Tuning a minibinder against a Streptosporangiales ATP-binding protein

The target is an ATP-binding protein from Streptosporangiales, or possibly one domain of it.

Target sequence: MSRSESLAAFLRVQAWRRLDRVESNDDGRNARSALALLDTAAYAACLPDDDPLILMLDEAGCYGPLGCEEFDPGEAATRLIRRWEGGEPHELLLAIPSVIAASG

Starting binder sequence: MESKKKAEELKKKLEKMIEEAKKQGIPTAAIEEIIFLLDYYSDRDPEKVTRLEYFIKAMKDIYKEEHPKFYEFLQ

Predicted complex (target, then binder):
């Protein structure tokens, strides 16, 4: 699995978590989040592994210390992703290293 | 099991949504991902197909403010 595919797979898992909570009487937050994360997953799946965004995520440690592991941005960035409800796909990806750095 | 039949019905609805979204200049990438998930789970996990059906119904309201013509089409 390439780095881009691993990132997309992680995003689909997070979208699925919100999708599982969609109800007919909710305020639409879960549906908005699921759709936004699926949009970001589609964007990520099209990125080459040498894309600046992928390289930035690798440098932030999202593919492990040697860059060979499946995408895992850690708890702080996972919380960011789980709460994402809209915006441009590249904006979410850019926010991940900032959240990782801020969490220490 | 009827999950493959349900997934085909949902896929046909989503294909019509994509055609209309393209006419209106609305991004379709996320809707295409939902089709991928339906194809993937249709013979693997009937519960996931049911969840996708519920999500498809709920997502229509996302378009109400920004894309009212598309929202009207979805009704």
């Amino acid at each position: 699995m390439s780095r881009s595919e691993s990132l997309a797979a992680f995003l689909r898992v997070q979208a699925w978590r919100r999708l599982d909570r969609v109800e007919s009487n909710d305020d639409g937050r879960n549906a908005r989040s699921a759709l936004a994360l699926l949009d970001t997953a589609a964007y990520a799946a099209c990125l080459p592994d040498d894309d600046p965004l992928i390289l930035m995520l690798d440098e932030a440690g999202c593919y492990g210390p040697l860059g060979c592991e499946e995408f895992d941005p850690g708890e702080a960035a996972t919380r960011l992703i789980r709460r994402w409800e809209g915006g441009e796909p590249h904006e979410l990806l850019l926010a991940i290293p900032s959240v990782i750095a801020a969490s220490g | 099991m009827e999950s493959k039949k349900k997934a085909e019905e949902l896929k046909k609805k989503l294909e019509k949504m994509i055609e209309e979204a393209k006419k209106q200049g609305i991004p379709t990438a996320a809707i295409e991902e939902i089709i991928f998930l339906l194809d993937y789970y249709s013979d693997r996990d009937p519960e996931k197909v049911t969840r996708l059906e519920y999500f498809i119904k709920a997502m229509k309201d996302i378009y109400k403010e920004e894309h009212p013509k598309f929202y009207e089409f979805l009704q």

All structures here, and the effect of every mutation, are computed predictions rather than measurements.

1. Following L37F/Y63K, the target is predicted to be bound far worse than by the starting design, which remains the incumbent. Binder L37, on helix 2, only grazes target W16 and L38, while binder Y63, on helix 3, grazes target L35. The variant cannot be placed reliably on the target. Extra bulk or a new charge beside these nonpolar residues could be responsible, but the two effects cannot be separated.

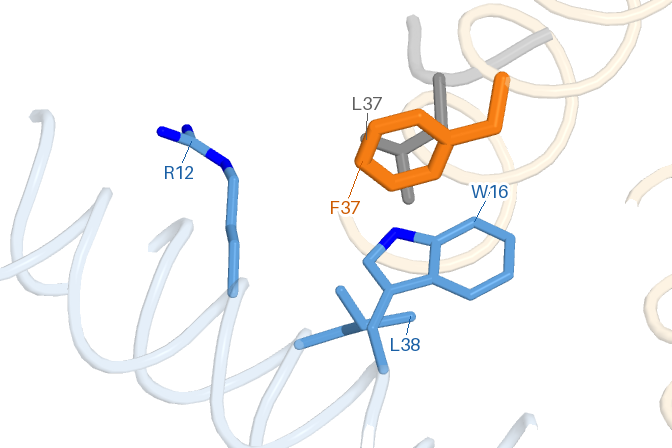
L37F beside target R12, W16 and L38, with the old side chain in gray, the new one in orange and target residues in blue. Each close-up shows one of several predicted models, with close polar atoms joined by dashes; a bond that most other predictions lack is treated as absent in the text.

2. The expected effect of I62Q is that binding gets much weaker. In the incumbent, I62 on helix 3 rests against target A31, R32 and L35; with glutamine there, no dependable complex emerges. Since this mutation comes alone, it suggests that the patch needs a nonpolar partner and cannot easily bury an amide.

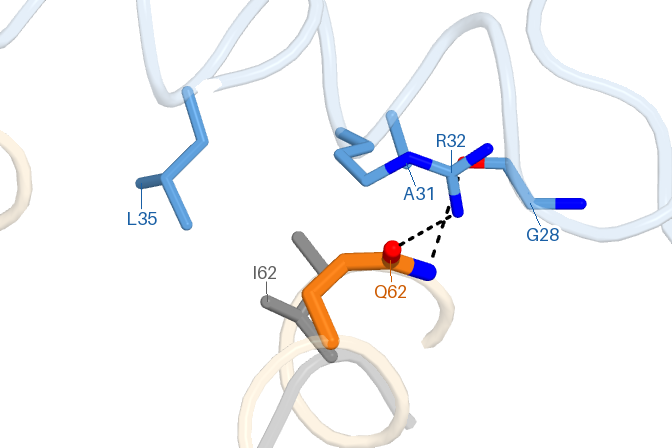
I62Q with target G28, A31, R32 and L35.

3. If the binder is given Y54L, it is predicted to bind the target better, and this variant becomes the incumbent. On helix 3, Y54 lies against target V22 and E23 and hydrogen-bonds to the backbone of target S24. Leucine merely brushes V22, but binder R51 gains a hydrogen bond to that residue's backbone. Perhaps the smaller side chain lets its neighbors settle against this target loop.

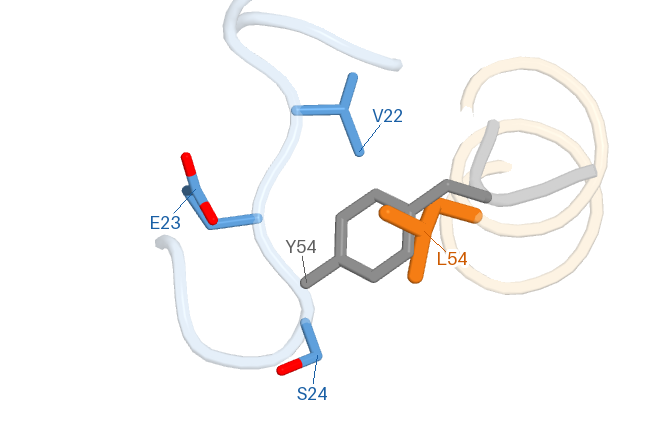
Y54L with target V22, E23 and S24.

4. In predicted binding, the K48R/R51F variant is severely impaired. Both positions are on helix 3, where K48 leans on target W16 and R51 hydrogen-bonds to the backbone of target L19, D20 and V22. The variant has no trustworthy bound structure. A rigid aromatic ring may fit poorly against that polar stretch, though K48R could also contribute.

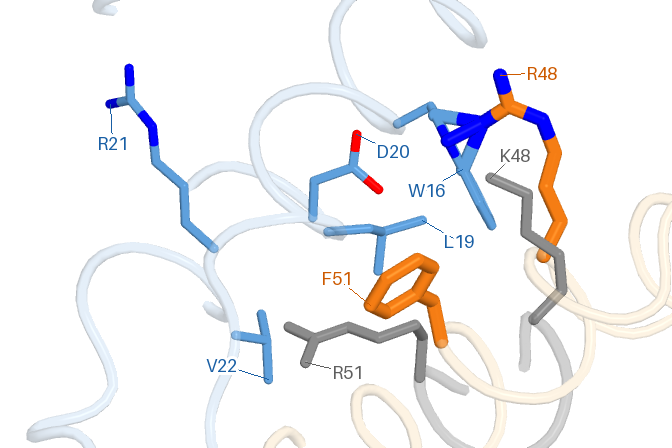
R51F and K48R with target W16, L19, D20, R21 and V22.

5. Once E33M/L37P is introduced, the design is expected to become a far weaker binder. On helix 2, E33 forms a salt bridge with target R12, and L37 sits against target W16. No convincing binding mode is found for the variant. Methionine cannot keep the charge pair, and proline tends to break helices, so either could do the damage.

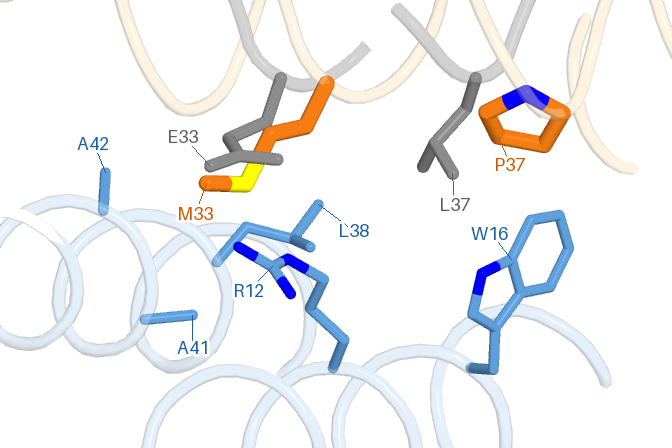
E33M and L37P with target R12, W16, L38, A41 and A42.

6. Next comes P27M/T50K. Modelled binding is enhanced, and both mutations are carried forward. Binder P27, in a loop, has no lasting contact, whereas methionine reaches target D39 and P89. Position 50, on helix 3, stays off the target either way. Elsewhere, binder E33 trades its salt bridge with target R12 for a hydrogen bond to target W16, binder K48 pairs with target D20, and binder Y41 leaves W16. The long, flexible methionine is a plausible cause of the gain, but it is not tested alone.

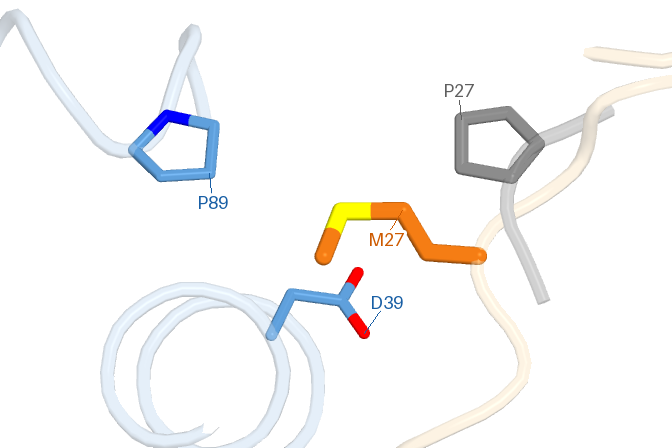
P27M with target D39 and P89.

7. Following M1S/R51T, the target is predicted to be bound better than by the incumbent, so this variant takes over. Binder position 1 has no stable contact before or after. At binder position 51, threonine gives up arginine's hydrogen bonds to the backbone of target D20 and V22, keeping only the packing against target L19. Meanwhile, binder E33 regains its salt bridge with target R12. Those hydrogen bonds appear dispensable, and a compact side chain may seat the helices better.

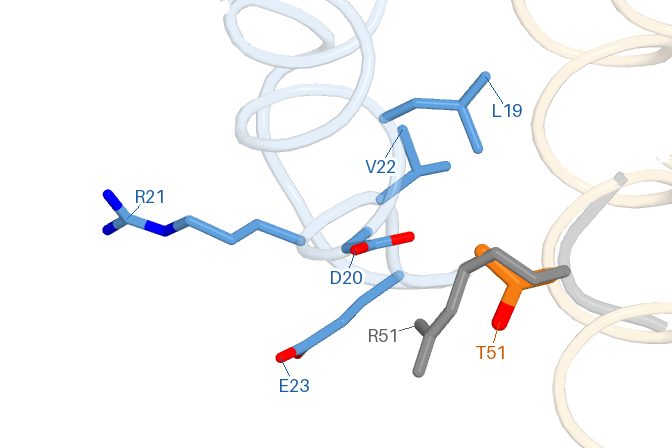
R51T with target L19, D20, R21, V22 and E23.

8. The predicted effect of T51N/F55L is that binding gets much weaker. In the incumbent's helix 3, T51 touches target L19, and F55 nestles among target L19, A31, A34 and L38. The variant finds no reliable position on the target. Leucine may be too small for that hydrophobic hollow, and the more polar asparagine may suit L19 less well.

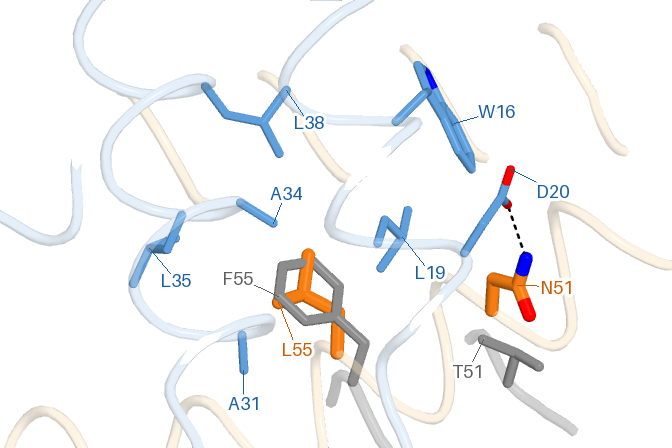
F55L and T51N with target residues including L19, A31, A34 and L38.

9. Given F73A, the binder is expected to bind the target about as well as before, and the incumbent stays. Position 73, on helix 4, has no persistent contact with either side chain. Binder M59 picks up target L35 while binder F55 loses target L38, with little apparent net effect. The ring at 73 seems to add little to the interface.

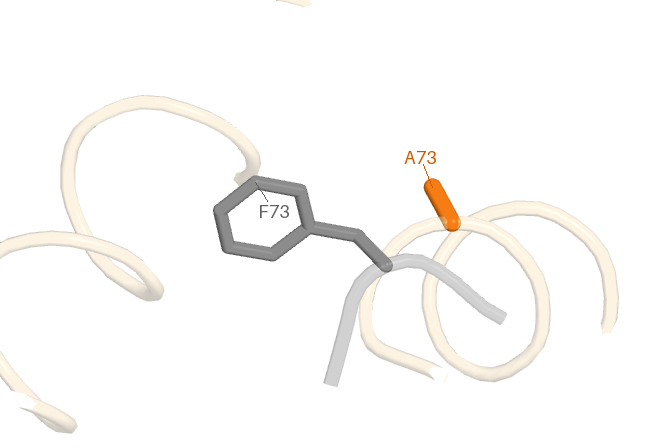
F73A, with no target residue near enough to be drawn.

10. For the M27L/A30G variant, computed binding is heavily impaired. Leucine in the binder's loop keeps methionine's contact with target D39 and adds target P89. On helix 2, A30 fits against target L35 and L38, whereas glycine offers only a backbone hydrogen bond to D39. Binder E33 also loses target W16, and binder K48 loses its salt bridge with target D20, although some new packing appears elsewhere. Glycine removes a methyl group and can loosen a helix, which makes it a suspect, but M27L is not cleared.

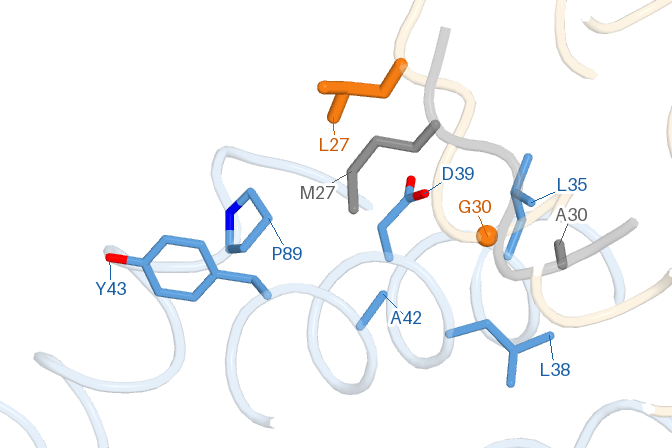
A30G and M27L with target residues including L35, L38, D39 and P89.

11. Once F55E/I62Y is introduced, the design is predicted to become a much weaker binder. These two helix 3 positions cover a largely nonpolar surface: F55 meets target L19, A31, A34 and L38, and I62 meets target A31, R32 and L35. The variant's placement is too uncertain to give contacts. Burying a charge at 55 is probably costly, and tyrosine may crowd position 62.

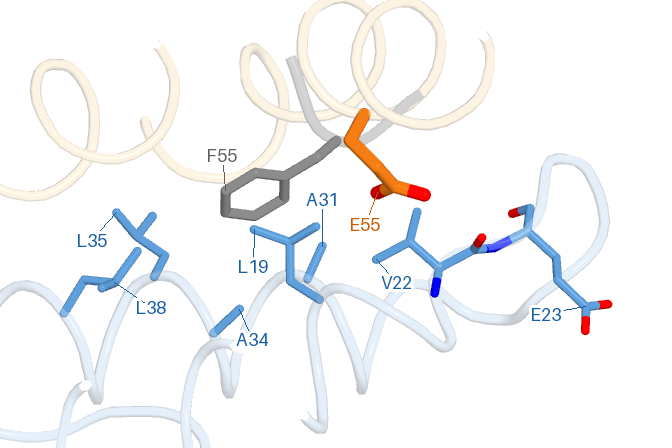
F55E, laid onto the earlier design's pose, with target residues including L19, A31, A34 and L38.

12. Next comes L52K. Predicted binding is diminished. On helix 3, L52 packs against target L19, while lysine instead forms a salt bridge with target D20. Binder F55 loses target L38, and binder E66 loses a salt bridge with target R32. The new charge pair apparently does not repay the lost hydrophobic packing and the changes around it.

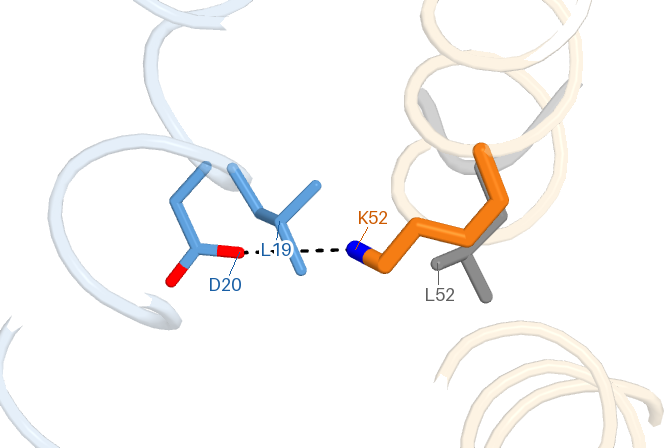
L52K with target L19 and D20.

13. Following S42A, the target is expected to be bound about as well as by the incumbent, which is kept. Binder position 42, on helix 2, makes no sustained contact as serine or alanine. Swapping one small side chain for another there seems to matter little.

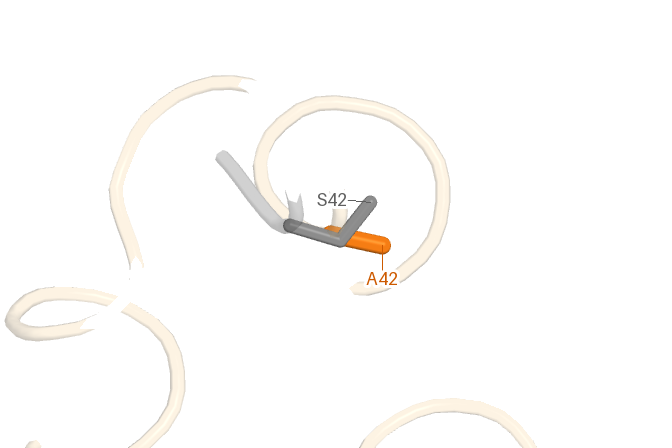
S42A, with no target residue near enough to be drawn.

14. The expected effect of A30N/E33M is that binding gets far weaker. Binder A30 tucks against target L35 and L38, while binder E33 pairs with target R12, hydrogen-bonds to target W16 and lies against both W16 and L38. No credible complex is obtained for the variant. Asparagine may be too large and polar for alanine's niche, and methionine cannot reproduce glutamate's polar interactions.

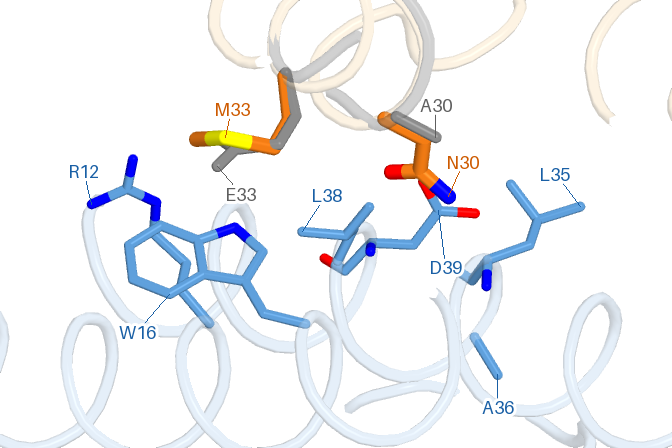
E33M and A30N, laid onto the earlier design's pose, with target residues including R12, W16, L35 and L38.

15. If the binder is given M27N/I62F, it is predicted to bind the target much worse. In the incumbent, M27 reaches target D39, and I62 sits on target A31, R32 and L35; the variant yields no dependable arrangement. Phenylalanine is still hydrophobic, so shape may matter at 62 as well as polarity. The shorter, polar residue at 27 is another possible cause.

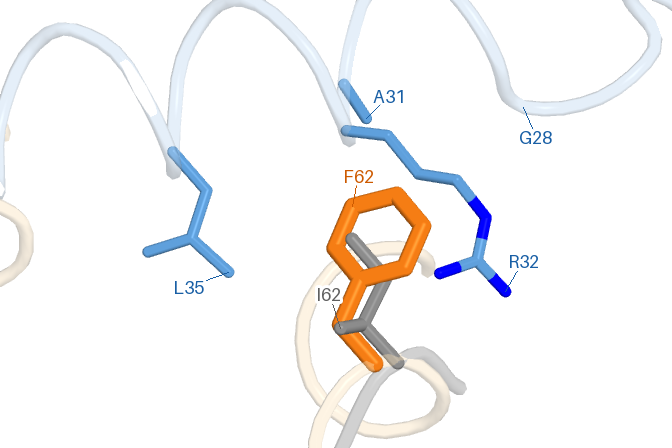
I62F, laid onto the earlier design's pose, with target G28, A31, R32 and L35.

16. In modelled binding, the E33D variant is impaired. Aspartate on helix 2 keeps the salt bridge with target R12, the hydrogen bond to target W16 and the contact with target L38. However, it no longer packs against W16, and binder F55 slips off L38. With the charge unchanged, glutamate's extra methylene group seems to supply useful reach and packing.

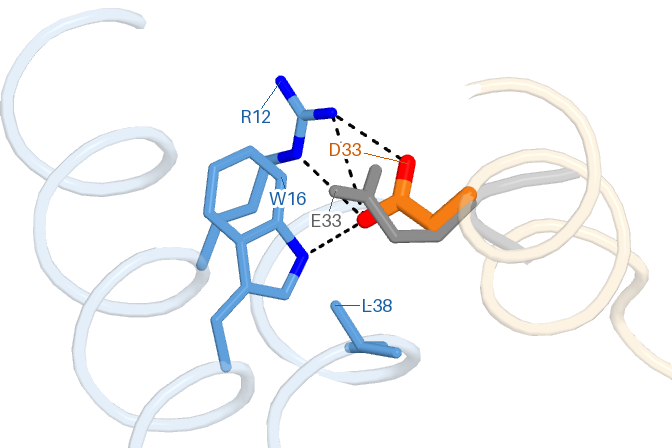
E33D with target R12, W16 and L38.

17. Once A29N/F55V is introduced, the design is expected to become a far weaker binder. Binder A29, on helix 2, only skims target L38, D39 and A42, whereas binder F55 fills the space among target L19, A31, A34 and L38. The variant cannot be positioned with confidence. Valine probably leaves much of that space empty, although asparagine at 29 might also interfere.

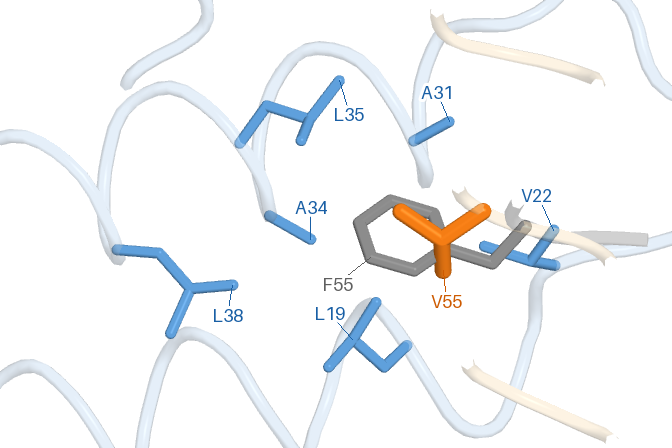
F55V with target residues including L19, A31, A34 and L38.

18. Next comes I34T/F36M. Predicted binding is enhanced, and the variant becomes the incumbent. Neither helix 2 position holds a steady contact beforehand; afterwards T34 still has none, and M36 just brushes target R12. Binder M59 and Y63 both come to rest on target L35, while binder F55 loses target L38. The mutated residues' own contacts do not explain the gain, which may reflect a subtle repacking of the binder.

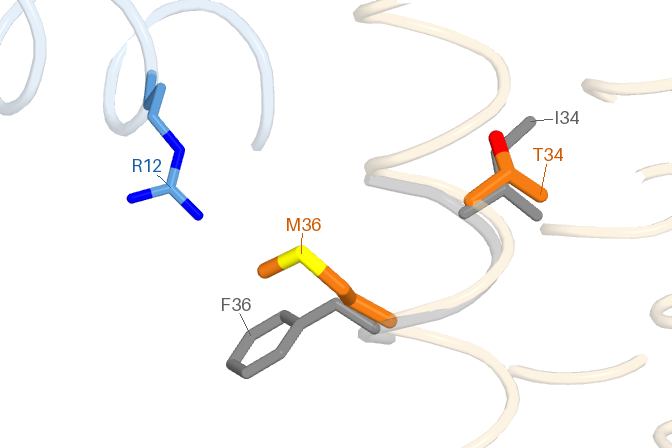
F36M and I34T with target R12.

The best design overall carries M1S/P27M/I34T/F36M/T50K/R51T/Y54L. It is predicted to bind far better than the starting design, and its interface is modelled with confidence.

Final binder sequence: SESKKKAEELKKKLEKMIEEAKKQGIMTAAIEETIMLLDYYSDRDPEKVKTLELFIKAMKDIYKEEHPKFYEFLQ

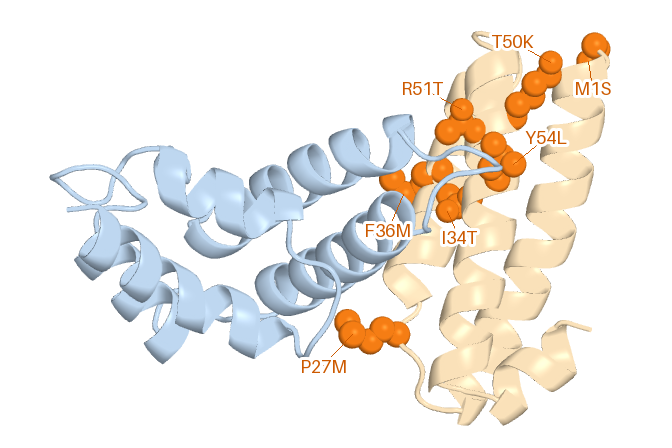
The whole final complex, with the target in pale blue, the binder in pale orange and the side chains that differ from the start as orange spheres.

The predictions favor a binder that covers the target's nonpolar surface at L19, A31, A34, L35 and L38. On binder helix 3, that means phenylalanine at 55, isoleucine at 62 and leucine at 52, supported by M59 and Y63. On helix 2, it means a small alanine at 30. Near the target's V22 to S24 loop, they prefer leucine to tyrosine at binder position 54. A compact threonine at 51 and a methionine at 27, reaching target D39, also belong to the favored design, though each arrives with a second mutation.

Around that core, the predictions favor well-placed charges. Binder position 33 does best with glutamate, long enough to engage target R12 and lie against target W16. In the final model, binder K48 and E65 add salt bridges to target D20 and R32, respectively.

The clearest things to avoid, each tested alone, are glutamine at binder position 62, lysine at 52 and aspartate at 33. Paired mutations also argue, less directly, against shrinking or charging 55, aromatic rings at 62, glycine or asparagine at 30, removing the charge at 33, and proline within helix 2.